# Minibinder variants against CutA

The target was the divalent-cation tolerance protein CutA from Gimesia.

Target sequence: MSIITTGHIFLKRPYEVANATALKQVLQEQGGELHGSSDERYWELIKHQLIITIKVQPITELLDQCQTELSLLGLAPDDVPEVITVEGLMESIDLCQSITDQLASSLAGVTGGAEHCH

Starting binder: NLLDELAKKKSEEELFQIMKSMVKGFIKRMKAAKSSEELLAIHKEAKKLFSEVRSPKAMRLMARLAEEVMNQ

The two are predicted to dock like this:
């Protein structure tokens, strides 16, 4: 629980080149400034004085943070090799929710949506 | 974590006012930021301060504060 708005996209398949290309395209389509890490697993999107971070990690690194959400979505951790985390301050909730929903759709992932005060 | 330590020493209303002041400060700094680097630094500070809170008292107050700020 925090002042940070967080959305998770749970991927049922490993994060590979096709997924990375689709993720990058969704982020590029947002406009603003986009900065990516060399392995394309971390992104910073700056738009309208807001910053959104997007990080791709194995579920094993996020089990404590995601356990309740996984349970509510009916997902077992063994079926979720990777998670995308979309995060920003609470003023970013609309942008975070939009990006989270678009990434879930584009990568065929499962999401509970974006929220703040976790 | 600072908020966990403060929760041990401060009443709920004292801690709430401290947390409210911190959040208002972050919002002001975001509005005044002139570069993407400044925005990222503010985000990282806020994340460090608020993301690893374990105290149930501090966690309740974060939820209350987020509701209050978003409704203003």
């Amino acid at each position: 629980m925090s002042i940070i708005t967080t959305g998770h996209i749970f991927l049922k398949r490993p994060y590979e080149v096709a997924n990375a290309t689709a993720l990058k395209q969704v982020l590029q389509e947002q406009g603003g400034e986009l900065h990516g890490s060399s392995d394309e697993r971390y992104w910073e999107l700056i738009k309208h004085q807001l910053i959104i971070t997007i990080k791709v990690q194995p579920i094993t690194e996020l089990l404590d943070q995601c356990q309740t959400e996984l349970s509510l979505l009916g997902l077992a951790p063994d079926d979720v090799p990777e998670v995308i985390t979309v995060e920003g301050l609470m003023e970013s909730i609309d942008l975070c929710q939009s990006i989270t929903d678009q990434l879930a759709s584009s990568l065929a992932g499962v999401t509970g949506g974006a929220e703040h005060c976790h | 974590n600072l908020l966990d330590e403060l929760a041990k020493k401060k009443s709920e209303e004292e801690l709430f006012q401290i947390m409210k002041s911190m959040v208002k400060g972050f919002i002001k700094r975001m509005k005044a930021a002139k570069s993407s680097e400044e925005l990222l630094a503010i985000h990282k500070e806020a994340k460090k301060l608020f993301s690893e809170v374990r105290s149930p008292k501090a966690m309740r107050l974060m939820a209350r504060l987020a509701e209050e700020v978003m409704n203003q």

All structures and outcomes below were computed, and none was confirmed by experiment.

## Trial 1: K44->R + K47->M

In the starting binder, the first reference, both lysines sat on helix 3. K44 had no steady partner, while K47 formed a salt bridge with target E87. The double mutant ranked higher and became the reference.

The binder shifted, with R44 pairing with target E44 and M47 lying against target I4, E87 and G88. Methionine probably suited this partly nonpolar strand surface, though neither mutation was tested alone.

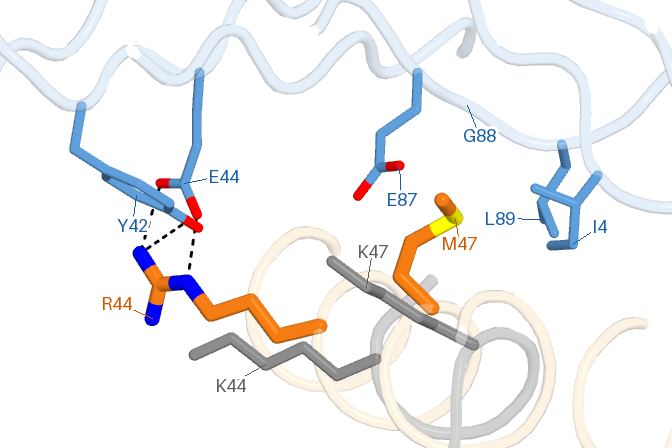
K47->M and K44->R near target I4, E44, E87 and G88, with old side chains gray, new ones orange and target residues blue. These views use one predicted model apiece and draw its polar contacts as dashes; some don't hold up in repeat predictions, and the text doesn't count them.

## Trial 2: M47->H + A66->Y

Binder M47 covered target I4, E87 and G88, and A66 on helix 4 nestled against target M1, S2, I3 and M90. The variant ranked far worse. It could not be placed reliably, so crowding by the tyrosine and lost nonpolar contact at 47 remained conjectures.

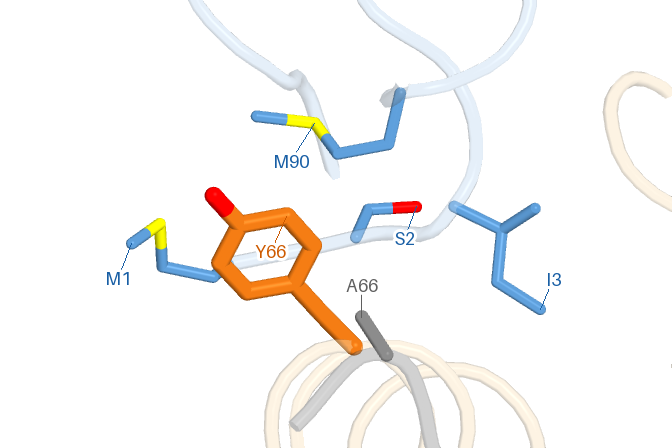
A66->Y beside target M1, S2, I3 and M90.

## Trial 3: R44->I

Binder R44 had been paired with target E44. The calculation disfavored isoleucine and gave no dependable pose. Losing the positive charge opposite the glutamate was the likely cause.

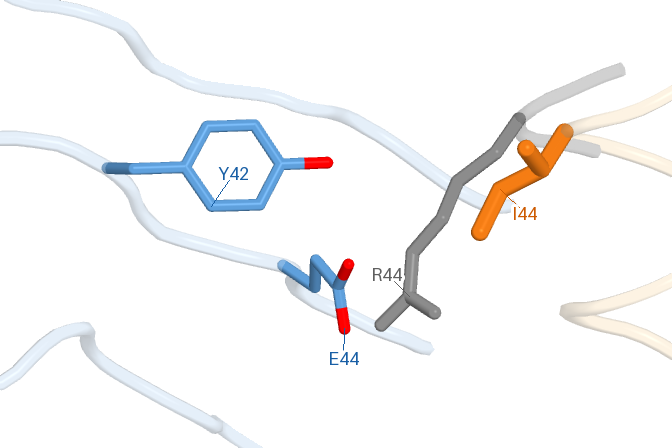
R44->I beside target Y42 and E44.

## Trial 4: K24->E + M70->K

Binder K24 on helix 2 made no lasting contact, while M70 on helix 4 touched target M1 and M90. The ranking hardly moved, and the reference stayed. E24 found no partner and K70 kept only target M1, suggesting that the contact between position 70 and M90 was dispensable.

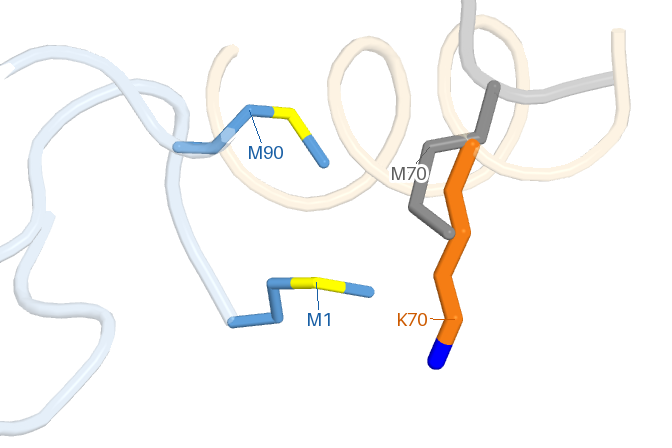
M70->K with target M1 and M90.

## Trial 5: R44->K + S51->E

On helix 3, binder R44 bridged to target E44, and S51 grazed target I4 and E87. This pair ranked about level with the reference and was not kept.

K44 preserved the salt bridge, so either positive residue seemed adequate. E51 came near the like charge of target E87 without an evident net cost.

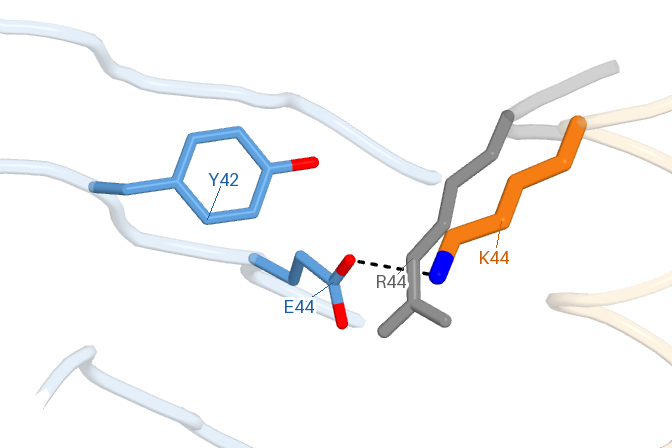
R44->K with target Y42 and E44.

## Trial 6: V23->Y

Binder V23 on helix 2 only just reached target I3. With tyrosine, the modelled interaction became much stronger, and this variant took over as the reference.

Y23 rested on target I3 and hydrogen-bonded to target E91. The ring probably spanned a gap that valine could not, offering nonpolar surface to the isoleucine and a hydroxyl to the glutamate.

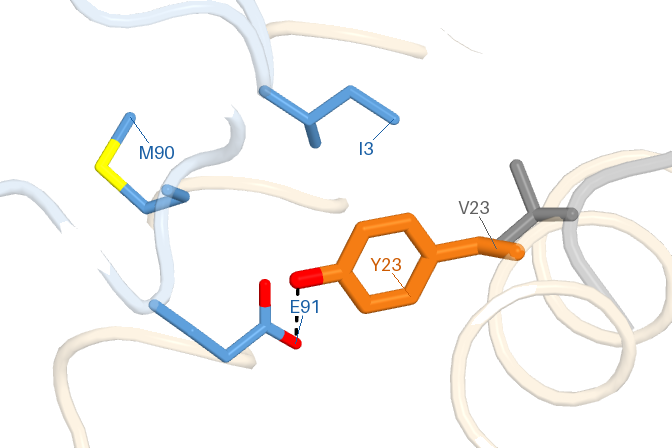
V23->Y among target I3, M90 and E91.

## Trial 7: Y23->V + S36->N + M47->A + L65->M

Binder Y23 engaged target I3 and E91, S36 hydrogen-bonded to target E33, M47 covered target I4 and E87 to L89, and L65 touched target I3. Together the mutations ranked far lower, and no reliable pose emerged. Undoing the tyrosine probably contributed, given trial 6, but the individual costs could not be separated.

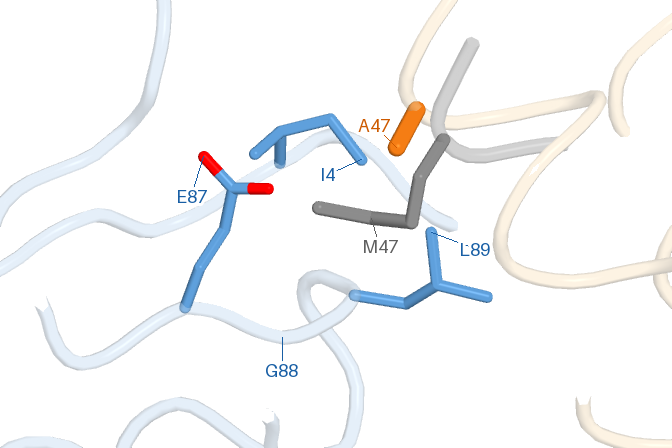
M47->A near target I4, E87, G88 and L89.

## Trial 8: S36->H

Binder S36 on helix 3 made a hydrogen bond to target E33. Histidine ranked worse. It kept that bond and added contact with target E33 and I46, while binder L39 traded target I46 for Q49. The larger side chain may have disturbed its neighbors' fit.

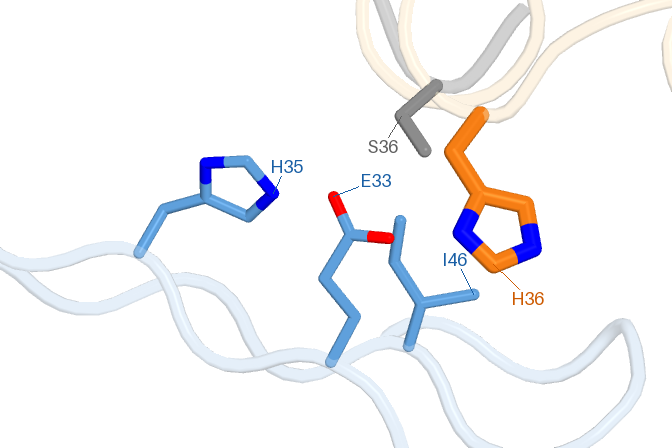
S36->H beside target E33, H35 and I46.

## Trial 9: Y23->A + L40->I + M59->Q + M62->Q

Binder Y23 met target I3 and E91, and L40 lay on target H35, E44 and I46. On helix 4, M59 had no steady contact and M62 brushed target S2 and I3. The modelled interaction weakened greatly.

A23 scarcely reached I3 and lost the E91 bond, I40 exchanged target E44 for I51, and Q62 hydrogen-bonded to S2. Removing the tyrosine was a plausible cause, though not an isolated one.

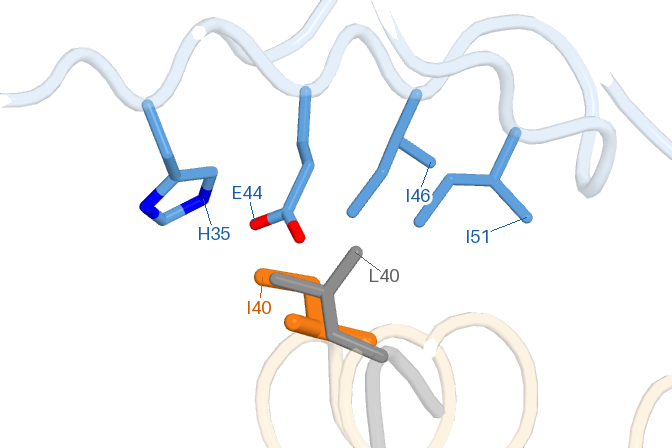
L40->I among target H35, E44, I46 and I51.

## Trial 10: L40->V + H43->Y + M47->R + L65->P

Binder L40 touched target H35, E44 and I46, and H43 touched target I51 and L89. M47 covered target I4 and E87 to L89, while L65 met target I3. The calculation strongly disfavored the combination.

In a shifted pose, Y43 added target T53 and G88, and R47 formed a salt bridge with E87. However, V40 reached only I51, and P65 lost contact. Proline may also have distorted helix 4, since it cannot donate a backbone hydrogen bond.

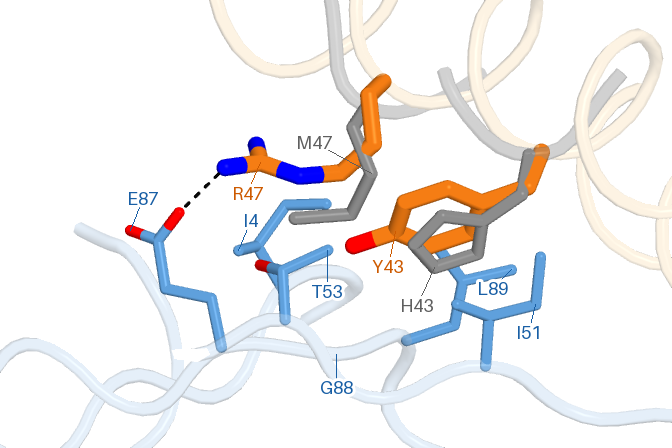
H43->Y and M47->R near target I4, I51, T53, E87 and L89.

## Trial 11: M30->Y + A66->Q

Binder M30 on helix 2 leaned on target L89, and A66 on target M1, S2 and I3. The pair ranked far lower. Both positions kept their partners, with Y30 adding target I51 and Q66 adding target M90. The contacts did not explain the drop, although excess bulk was possible.

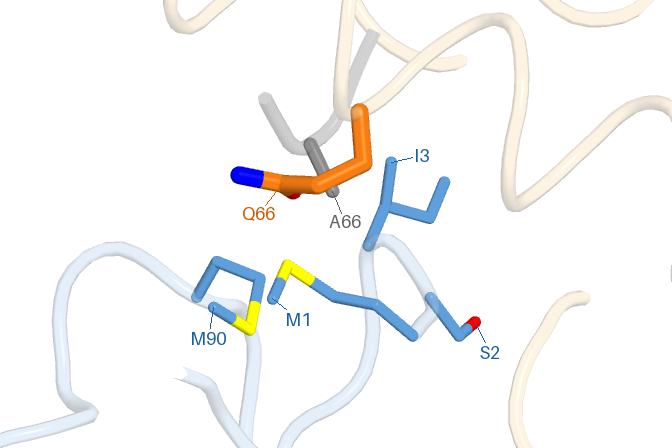
A66->Q with target M1, S2, I3 and M90.

## Trial 12: R44->E + F50->D + M62->E + V69->E

Binder R44 paired with target E44, F50 covered target I3 and I4, M62 skimmed target S2 and I3, and V69 touched target M90. The modelled interaction became far weaker.

The salt bridge vanished, D50 gave up I3 while bonding to S2, E62 met S2, and E69 approached target E91. Adding negative charge probably suited this acidic and nonpolar surface poorly.

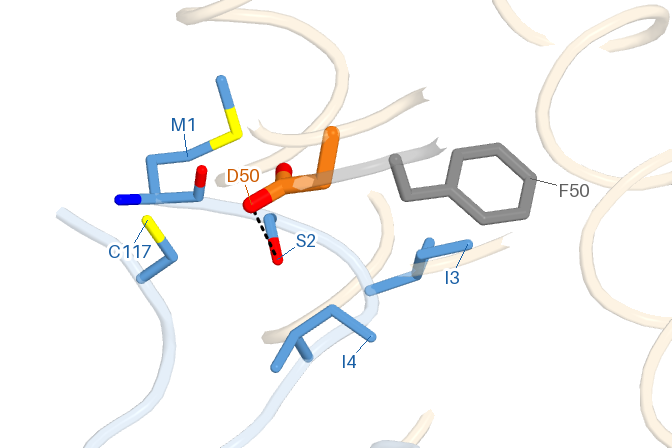
F50->D near target S2, I3 and I4.

## Trial 13: M19->I + K24->G + A58->V + M59->Q

None of these binder residues, on helices 2 and 4, contacted the target steadily. The variant ranked better and became the reference.

Among the new residues, only I19 reached the target, brushing I3. Elsewhere, binder M30 gained target I51, H43 bonded to target T53, and M62 settled onto I3. The benefit may have been indirect, and no single mutation could be credited.

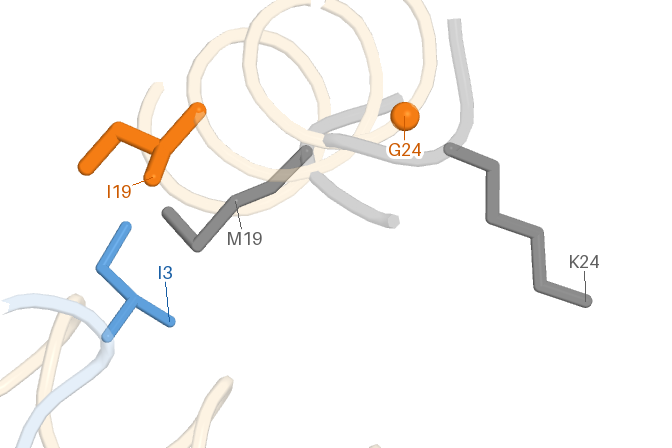
M19->I and K24->G with target I3.

## Trial 14: S36->R

Binder S36 still hydrogen-bonded to target E33. Arginine ranked lower. It formed a salt bridge with E33 and touched target I46, but binder M30 lost target I51 and L40 lost target H35. As with histidine, added size seemed to cost more than the new contacts returned.

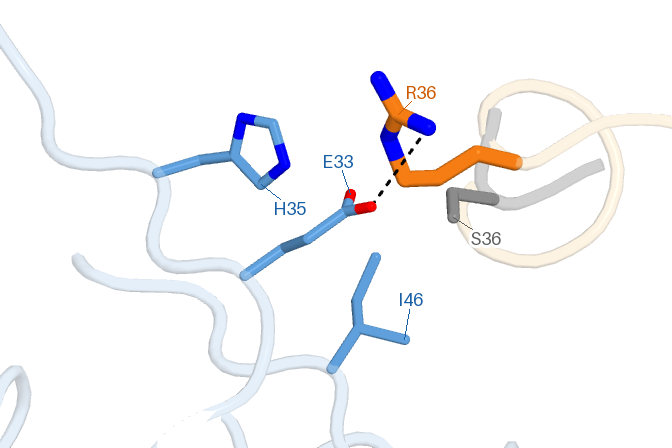
S36->R beside target E33, H35 and I46.

## Trial 15: M62->I

Binder M62 now lay against target I3 and I4. The mutation weakened the modelled interaction. I62 retained only I3, perhaps because a shorter, branched side chain lacked methionine's reach.

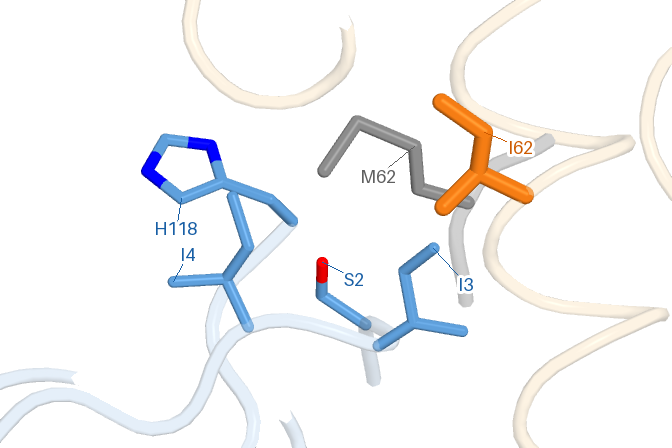
M62->I near target S2, I3 and I4.

## Trial 16: M47->H

Binder M47 stretched across target I4, E87 and G88. Histidine was heavily disfavored by the calculation. It hydrogen-bonded to E87 but lost I4 and G88, suggesting that flexible nonpolar coverage mattered more here than a polar bond. This mutation may also have accounted for much of the drop in trial 2.

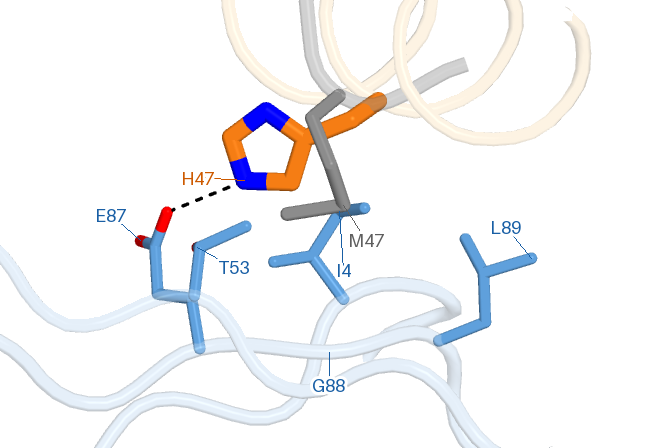
M47->H among target I4, T53, E87 and G88.

## M19->I + V23->Y + K24->G + K44->R + K47->M + A58->V + M59->Q

The best design was the trial 13 variant, which also carried the mutations from trials 1 and 6. It ranked far better than the start, and its interface was predicted with confidence.

Final binder: NLLDELAKKKSEEELFQIIKSMYGGFIKRMKAAKSSEELLAIHREAMKLFSEVRSPKVQRLMARLAEEVMNQ

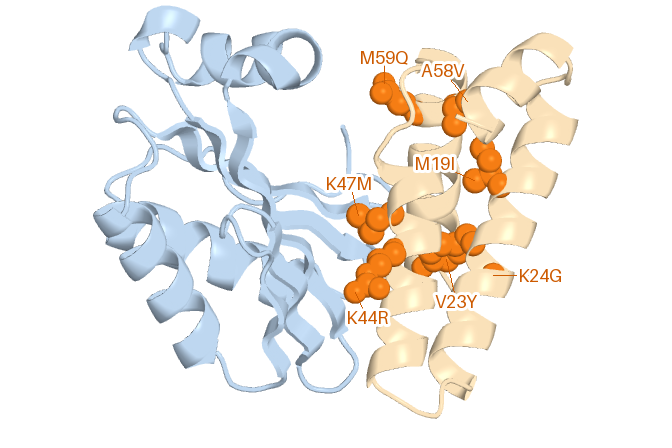
The final complex, with the target pale blue, the binder pale orange and side chains that differ from the start as orange spheres.

## What CutA wanted from a binder

The predictions most clearly favored tyrosine at binder position 23, joining target I3 and E91, and methionine at 47, covering target I4, E87 and G88. They also preferred a positive residue at 44 opposite target E44, a small serine at 36 beside target E33, and methionine over isoleucine at 62.

Binder F50, L65, A66 and V69 formed a nonpolar face against the target's first residues and M90, while binder M30, L39, L40 and H43 lined its strands. Binder R54 paired with target D64. None of these was mutated alone, so their preferences were less certain.

The calculation disfavored large residues at 36 and histidine at 47, even when they made polar bonds. It also disfavored combinations that included bulk at 66, proline in helix 4, or several acidic residues facing the target.